# Varying a nanobody against a Pseudomonas DUF7693 protein

A tryptophan on a helix is the most distinctive residue of this site, a large aromatic ring in a patch that also holds charged side chains and methionines. The target is a DUF7693 domain-containing protein from Pseudomonas, possibly a single domain of it, and the binder is a 125-residue nanobody. All structures and outcomes are computed from modelled interfaces, and none is measured.

Target sequence: MPTLLSREVYQQLRDAAMGVRTLQLVQQHQLDGQRWVDIDGWQLLLDFEGDRLHHCEHCRHPDGREGSLDTWQRYGTNPVSLLSTWEMAQIEQLLRQKPTGACVTQPA

Starting nanobody: QVQLVESGGGSVQAGGSLRLSCAASGRTFSLYFMAWFRQAPGKERENVAVIYFDDGGIYYAESVKGRFTISRDNAKNTVYLQMNSLKPEDTAVYYCAALDKDSRRDYYGGGIDYWGQGTQVTVSS

Modelled complex:
């Protein structure tokens, strides 16, 4: 299967920041700052430094394609680094409004 | 540096149309997107529409979809907001906004780089 491109994941994040696609918190890891999020069926593992979105560790498309930080850094740019700081702030604000655990069982 | 100047605001009856313009001047080749925001009395400023300069991506707030159209004249560095089927709820000060490509590298910012002074739109019933 072809690997997800950084630009594809960036556009999904951008769509969520703009409110065109629904972002939901699936799971939040308490100690390492990682959060699993769902954006219209795409599963993203986002890594935070404190409350600040830092990078995307992994993404899985509903069609089974995947991408990871290792792949993107070798031949491209992490999808989060393609976002503006304003777009990142929109995502951070959306996630601050989500209760921990309450969103992890959202059905497909 | 970029300066933004809005024009085209005014008063119109419900169901009418207005076209807003935003002329960008200065170092405009570095812009990432331009956008329209609005602020109604007693409400927080909200995004209305965005147009991205790199791929032409266009986004609208749900409340204006199908009624408002954002467009761009690259030759003149001007962005337009065509507002059709106007409602009294659209009454607000409308602001042009722009974000610089370099803001994607600044971890301490988070806001819009450039704002216009705003233009009043009033929709009477």
């Amino acid at each position: 299967m072809p690997t997800l491109l950084s630009r594809e994941v960036y556009q999904q994040l951008r769509d969520a920041a703009m409110g065109v696609r629904t972002l939901q918190l699936v799971q939040q890891h308490q100690l390492d700052g990682q959060r699993w999020v769902d954006i219209d069926g795409w599963q993203l593992l986002l890594d935070f430094e404190g409350d600040r979105l830092h990078h995307c560790e992994h993404c899985r498309h509903p069609d089974g394609r995947e991408g990871s930080l290792d792949t993107w850094q070798r031949y491209g740019t992490n999808p989060v680094s393609l976002l503006s700081t304003w777009e990142m702030a929109q995502i951070e604000q959306l996630l601050r409004q989500k209760p921990t655990g309450a969103c992890v069982t959202q059905p497909a | 540096q970029v300066q933004l100047v809005e024009s085209g605001g005014g008063s119109v009856q419900a169901g009418g149309s207005l076209r807003l313009s935003c002329a960008a001047s200065g170092r405009t080749f570095s812009l990432y997107f331009m956008a329209w925001f609005r602020q109604a009395p007693g409400k927080e400023r909200e995004n209305v529409a965005v147009i991205y300069f790199d791929d032409g991506g266009i986004y609208y707030a749900e409340s204006v979809k199908g009624r408002f159209t954002i467009s761009r004249d690259n030759a003149k560095n001007t962005v337009y907001l065509q507002m059709n089927s106007l409602k009294p709820e659209d009454t607000a000060v409308y602001y042009c906004a722009a974000l610089d490509k370099d803001s994607r590298r600044d971890y301490y910012g988070g806001g819009i780089d450039y704002w216009g002074q705003g233009t009043q739109v009033t929709v009477s019933s």

Numbering runs sequentially along each chain and follows no antibody scheme. At the start, binder F33, F37 and I112 lie against the tryptophan, target W86. Binder Y32 and Y52 meet target E87, while binder Y52, D55 and Y59 gather around target R14. Each variant is made from the working design, the best so far, and compared with it.

## 1. Positions 99 and 106

The replacements are L to Q at position 99 and D to R at position 106, both in CDR3. Predicted affinity falls sharply. In the working design, binder L99 rests against target S84 and binder D106 grazes target T85. The variant has no reliable pose, so its contacts cannot be read. Glutamine makes a nonpolar contact polar and arginine reverses a charge, and either could be responsible. Neither is kept.

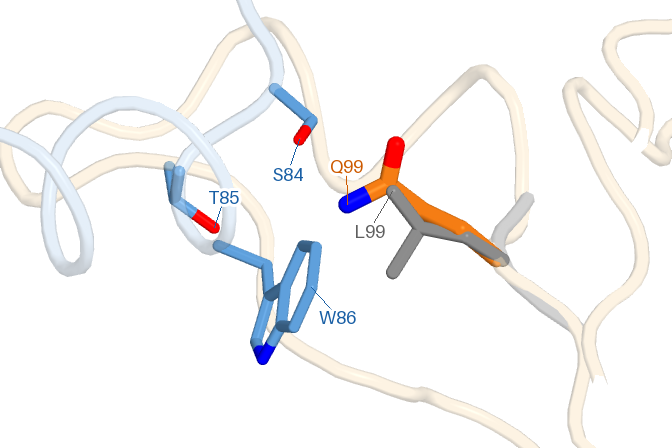
L to Q at position 99 near target S84, T85 and W86, overlaid on the earlier pose, with the old side chain gray, the new one orange and target residues blue. These views use one predicted model apiece and draw its polar contacts as dashes; the text counts only contacts that most of the models share.

## 2. Position 57

With G to S at position 57, in CDR2, the modelled interface improves. The glycine only brushes target R14, whereas the serine forms a hydrogen bond with it. Binder Y59 also gains a hydrogen bond to target Q11. A small hydroxyl is a suitable acceptor for arginine and adds little bulk, which probably explains the gain. S57 enters the working design.

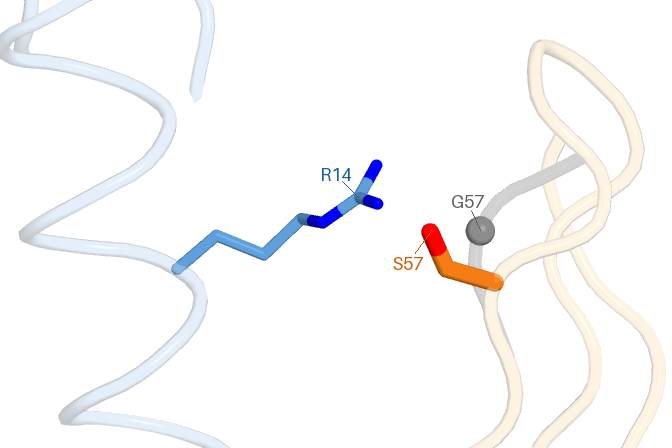
G to S at position 57 beside target R14.

## 3. Position 32

This variant has Y to D at position 32, in CDR1, and the modelled interaction gets much weaker. Binder Y32 hydrogen bonds to target Y10 and E87 and lies against target S84 and E87. With aspartate, no dependable binding arrangement emerges. The likely reasons are that the short side chain supplies neither the ring surface nor the hydroxyl, and that it brings negative charge toward a glutamate. Y32 stays.

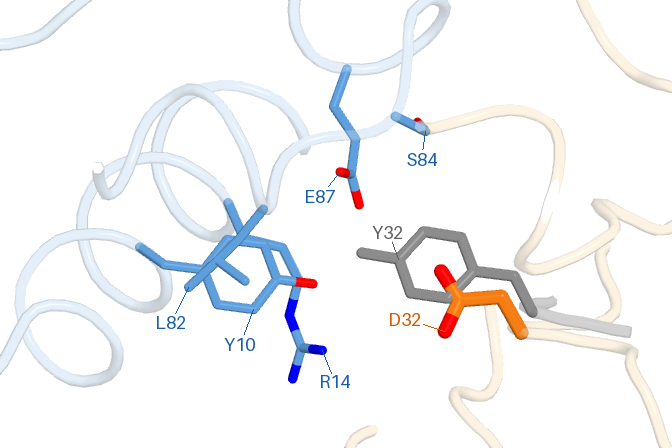
Y to D at position 32 among target Y10, R14, L82, S84 and E87.

## 4. Positions 57 and 59

CDR2 takes S to G at position 57 and Y to V at position 59. The modelled interface deteriorates badly. Beforehand, binder S57 bonds to target R14, and binder Y59 hydrogen bonds to target Q11, R14 and D15 while covering D15, M18 and V20. The variant's placement is too uncertain to describe. Valine has no hydroxyl and far less reach than tyrosine, making it a plausible culprit, but the serine disappears at the same time. Both replacements are dropped.

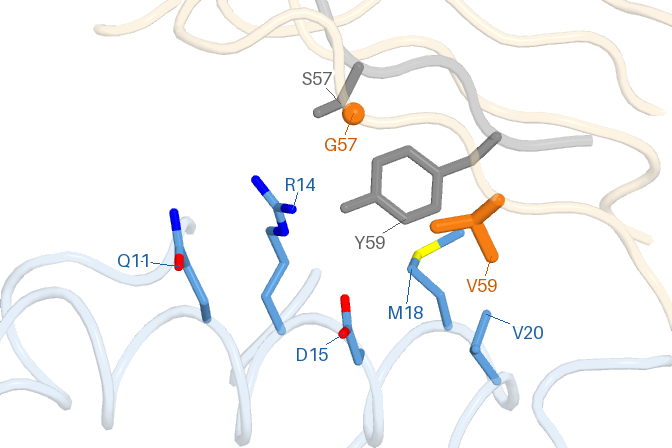
Y to V at position 59 and S to G at position 57, with target Q11, R14, D15, M18 and V20.

## 5. Positions 55 and 57

Combining D to F at position 55 with S to R at position 57 brings a large fall in predicted affinity. Both original residues engage target R14, binder D55 through a salt bridge and binder S57 through a hydrogen bond. The variant finds no convincing pose. The pair removes a negative partner of the target arginine and introduces a positive neighbour, so charge mismatch is a reasonable inference, though added bulk may matter too. The working design is unchanged.

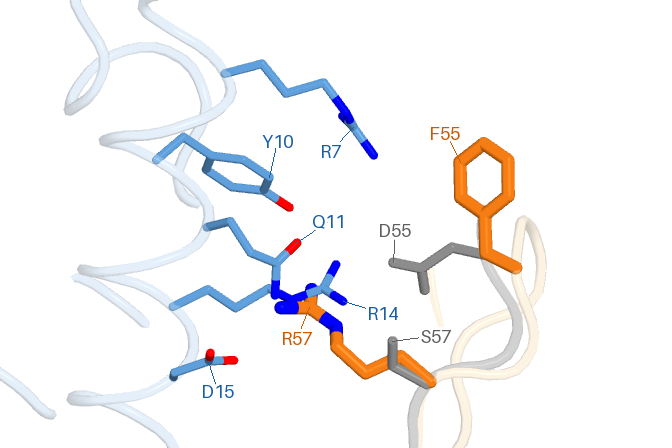
S to R at position 57 and D to F at position 55, overlaid on the earlier pose near target Y10, Q11, R14 and D15.

## 6. Positions 59 and 112

Here the replacements are Y to F at position 59 and I to P at position 112. The modelled interaction weakens greatly, and its geometry becomes uncertain. Phenylalanine keeps the ring that binder Y59 lays on target M18 and V20 but lacks a hydroxyl for the polar residues nearby. Proline removes the isoleucine that leans on target W86 and restricts the CDR3 backbone. Since these changes arrive together, the cost of the hydroxyl alone is unknown. Neither carries forward.

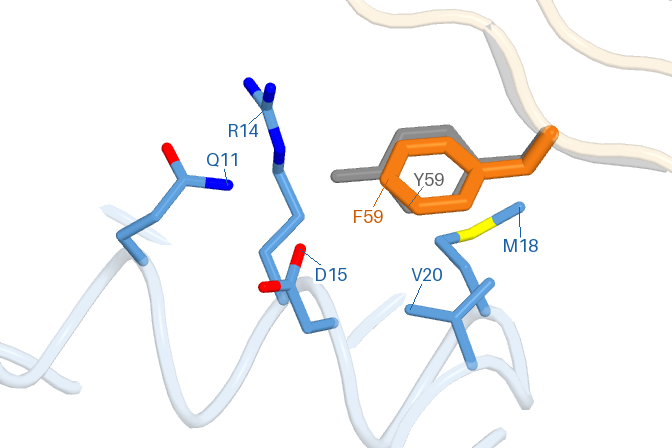
Y to F at position 59, overlaid on the earlier pose with target Q11, R14, D15, M18 and V20.

## 7. Positions 29 and 99

F to S at position 29 accompanies L to M at position 99, and predicted affinity rises. Binder position 29, in CDR1, makes no lasting target contact with either residue. Binder L99 only skims target S84 in the working design, whereas M99 settles against both S84 and W86. Meanwhile, binder R104 stops packing against target S84. Methionine is flexible and pairs well with aromatic rings, so it offers the more visible explanation, although an indirect effect of S29 cannot be excluded. Both join the working design.

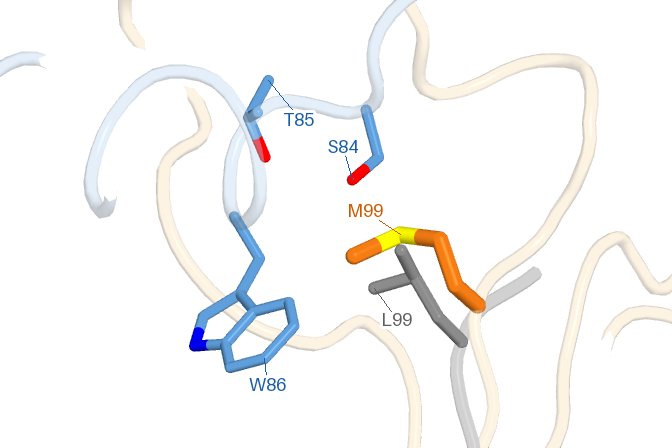
L to M at position 99 beside target S84, T85 and W86.

## 8. Positions 59 and 106

The variant carries Y to N at position 59 and D to E at position 106. The modelled interface deteriorates. The nanobody adopts a different pose, in which N59 preserves the tyrosine's hydrogen bond to target D15 but loses its contact with target M18 and V20. Binder E106 lacks even the light touch that D106 has on target T85. Asparagine seems able to do some of tyrosine's polar work without supplying its nonpolar surface, though the two replacements are not separated. Both are discarded.

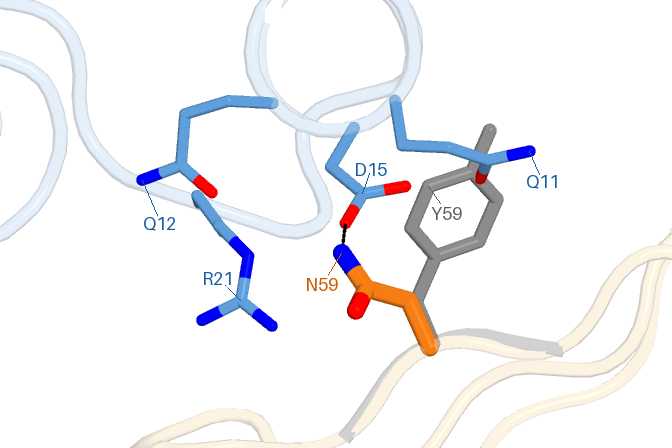
Y to N at position 59, with the old binder overlaid on the new pose near target Q11, Q12, D15 and R21.

## 9. Positions 53 and 107

After F to L at position 53 and Y to D at position 107, the modelled interaction gets stronger. Neither residue at binder position 53 contacts the target consistently. Binder Y107 has a backbone hydrogen bond with target R52 and rests on target M88, while D107 merely grazes target R52. An acid near an arginine could be favorable, but no salt bridge appears, and the contacts do not explain the gain. The working design takes both replacements.

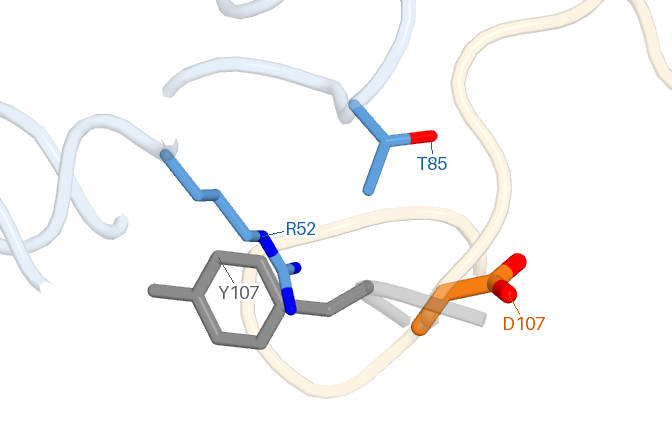
Y to D at position 107, with the old binder overlaid on the new pose near target R52 and T85.

## 10. Positions 32 and 107

Y to L at position 32 is paired with D to E at position 107. Predicted affinity drops steeply. Binder L32 makes only glancing contact with target Y10, S84 and E87, where the tyrosine provides hydrogen bonds and close packing. Binder E107 loses the aspartate's faint contact with target R52. The larger structural loss is at position 32, suggesting that a nonpolar side chain is not enough there without tyrosine's reach and hydroxyl. Y32 and D107 remain.

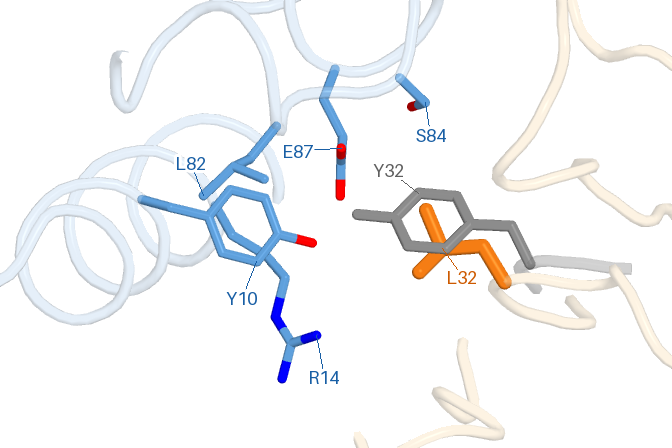
Y to L at position 32 among target Y10, R14, L82, S84 and E87.

## 11. Positions 52 and 104

With Y to M at position 52 and R to T at position 104, the modelled interface deteriorates severely. Binder Y52 lies against target R14 and E87 and hydrogen bonds to E87, while binder R104 just brushes target S81 and T85. The variant cannot be placed reliably. Methionine lacks both the flat ring and the hydroxyl donor, so it is the likelier cause, although a contribution from T104 is possible. Neither is retained.

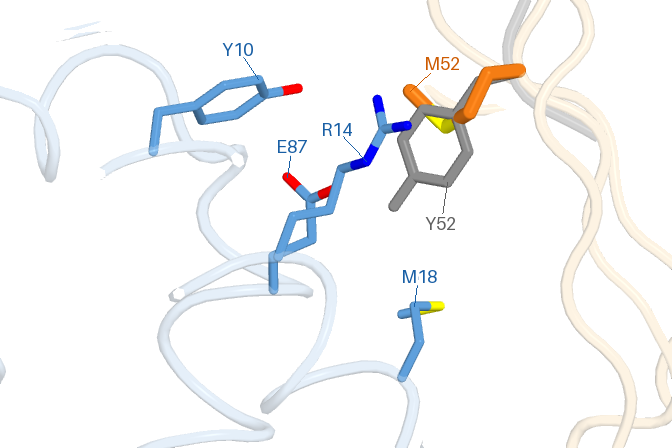
Y to M at position 52, overlaid on the earlier pose with target Y10, R14, M18 and E87.

## 12. Positions 32 and 104

This variant combines Y to D at position 32 with R to Y at position 104. The modelled interaction is far weaker. Binder D32 gives up the tyrosine's bonds to target Y10 and E87 and sits close to the like charge of E87, supporting the repulsion inferred in variant 3. Binder Y104 lies against target S84, a closer contact than the arginine's light touch on target S81 and T85, but any benefit is outweighed. The working design stands.

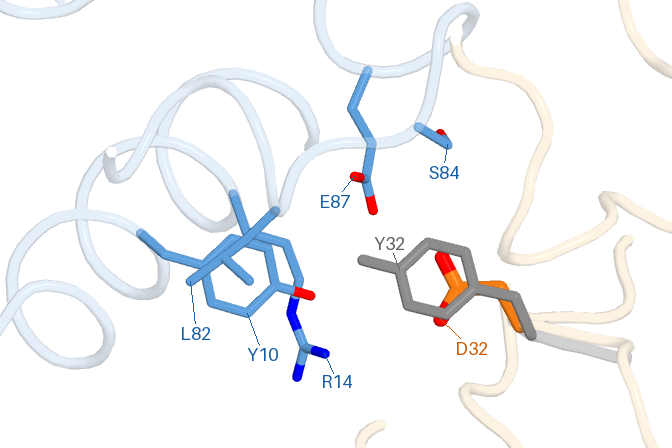
Y to D at position 32 near target Y10, R14, L82, S84 and E87.

## 13. Positions 57 and 111

S to G at position 57 comes with G to E at position 111, and the modelled interface improves. Restoring the glycine gives up the hydrogen bond to target R14. In CDR3, binder G111 grazes target W86, and E111 touches T85 and W86 only lightly. These contacts leave the gain unexplained, though glutamate might alter the loop's shape or charge balance. The serine that helps in variant 2 is evidently dispensable in this combination. G57 and E111 pass into the working design.

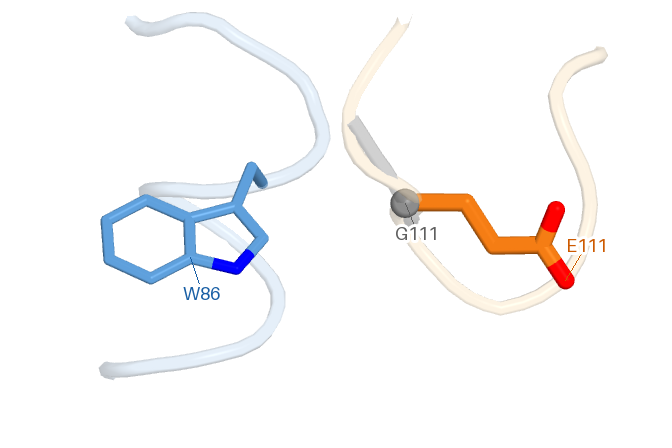
G to E at position 111 beside target W86.

## 14. Position 59

The sole replacement is Y to S at position 59. Predicted affinity falls a long way. Binder S59 keeps a hydrogen bond to target D15 but loses those to Q11 and R14, along with the ring's packing on R14, D15, M18 and V20.

The pose shifts as well. Binder F33 now meets target M18, and binder N47 bonds to the M18 backbone and rests on target V20. However, binder Y32 loses its packing on target S84, binder F37 leaves target W86, and binder Y52 loses its bond to target E87. Tyrosine's length and ring therefore appear to help position the whole nanobody, which a hydroxyl on a short side chain cannot do. Y59 is kept.

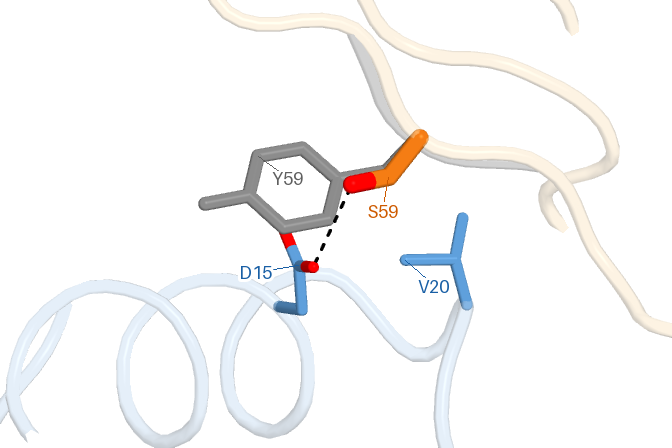
Y to S at position 59, with the old binder overlaid on the new pose near target D15 and V20.

## 15. Positions 59 and 103

Y to E at position 59 and S to G at position 103 together make the modelled interaction much weaker. No trustworthy pose remains. Binder S103 has only marginal contact with target T85, whereas binder Y59 spans the patch from target Q11 to V20. Glutamate might attract target R14, but it would also approach the negative D15 and cover M18 and V20 poorly. That is the likelier explanation, though glycine could also loosen CDR3. Both are left behind.

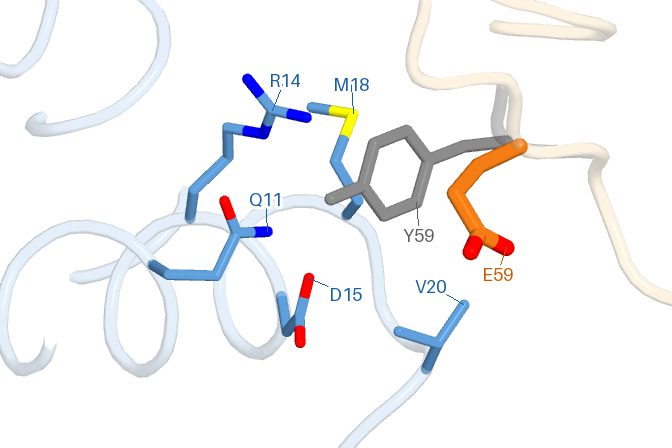
Y to E at position 59, overlaid on the earlier pose with target Q11, R14, D15, M18 and V20.

## 16. Positions 32 and 59

The replacements are Y to D at position 32 and Y to T at position 59. The modelled interface deteriorates drastically, with no well-defined pose. The variant removes both the tyrosine bonded to target Y10 and E87 and the one bonded to target Q11, R14 and D15. Threonine, like serine, is probably too short to substitute, but D32 alone causes a large predicted loss in variant 3, so threonine's share is unknown. Neither is adopted.

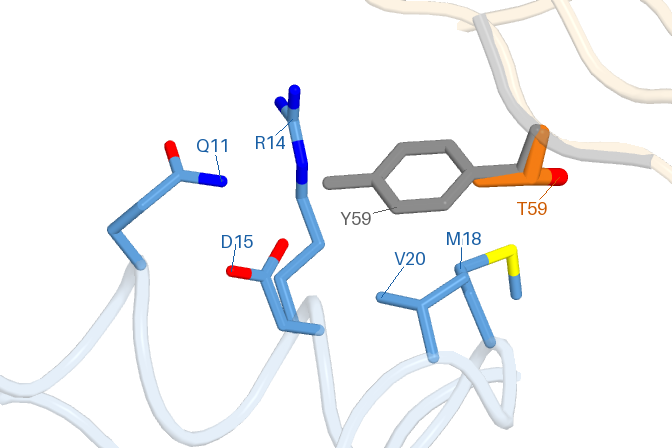
Y to T at position 59, overlaid on the earlier pose with target Q11, R14, D15, M18 and V20.

## The resulting design

The best design overall is variant 13, whose modelled interface is confidently placed and much improved over the start. It carries F to S at position 29, F to L at position 53, L to M at position 99, Y to D at position 107 and G to E at position 111. Position 57 is glycine again.

Final nanobody: QVQLVESGGGSVQAGGSLRLSCAASGRTSSLYFMAWFRQAPGKERENVAVIYLDDGGIYYAESVKGRFTISRDNAKNTVYLQMNSLKPEDTAVYYCAAMDKDSRRDDYGGEIDYWGQGTQVTVSS

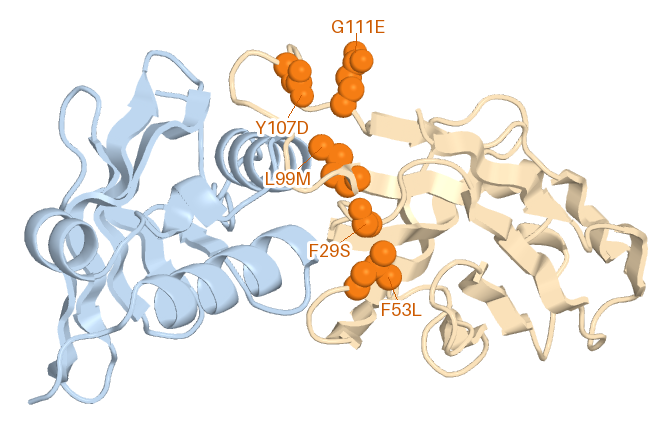
The whole final complex, with the target pale blue, the binder pale orange and side chains that differ from the start as orange spheres.

## What this target wants from a binder

The predictions favor tyrosine at binder positions 32, 52 and 59, where a ring provides packing and a hydroxyl reaches polar partners. Y32 serves target Y10, S84 and E87, Y52 lies against target R14 and E87, and Y59 links target Q11, R14 and D15 with the nonpolar M18 and V20. Every variant replacing one of them loses predicted affinity, and single replacements confirm the importance of positions 32 and 59 within the models.

Around target W86, the favored design places aromatic or nonpolar side chains: binder F33, F37, M99 and I112. Binder V50 adds nonpolar contact with target M18, and binder D55 supplies a negative partner for target R14. Position 57 accommodates glycine or serine, depending on the rest of the sequence. S29, L53, D107 and E111 belong to favorable pairs, but have little or no target contact and no individually established benefit.

The predictions argue most clearly against an acid at position 32, next to target E87, and against short side chains at position 59. On evidence from paired replacements only, they also discourage trading the acid near target R14 for bulk and positive charge, or putting glutamine at position 99 or proline at position 112 beside target W86.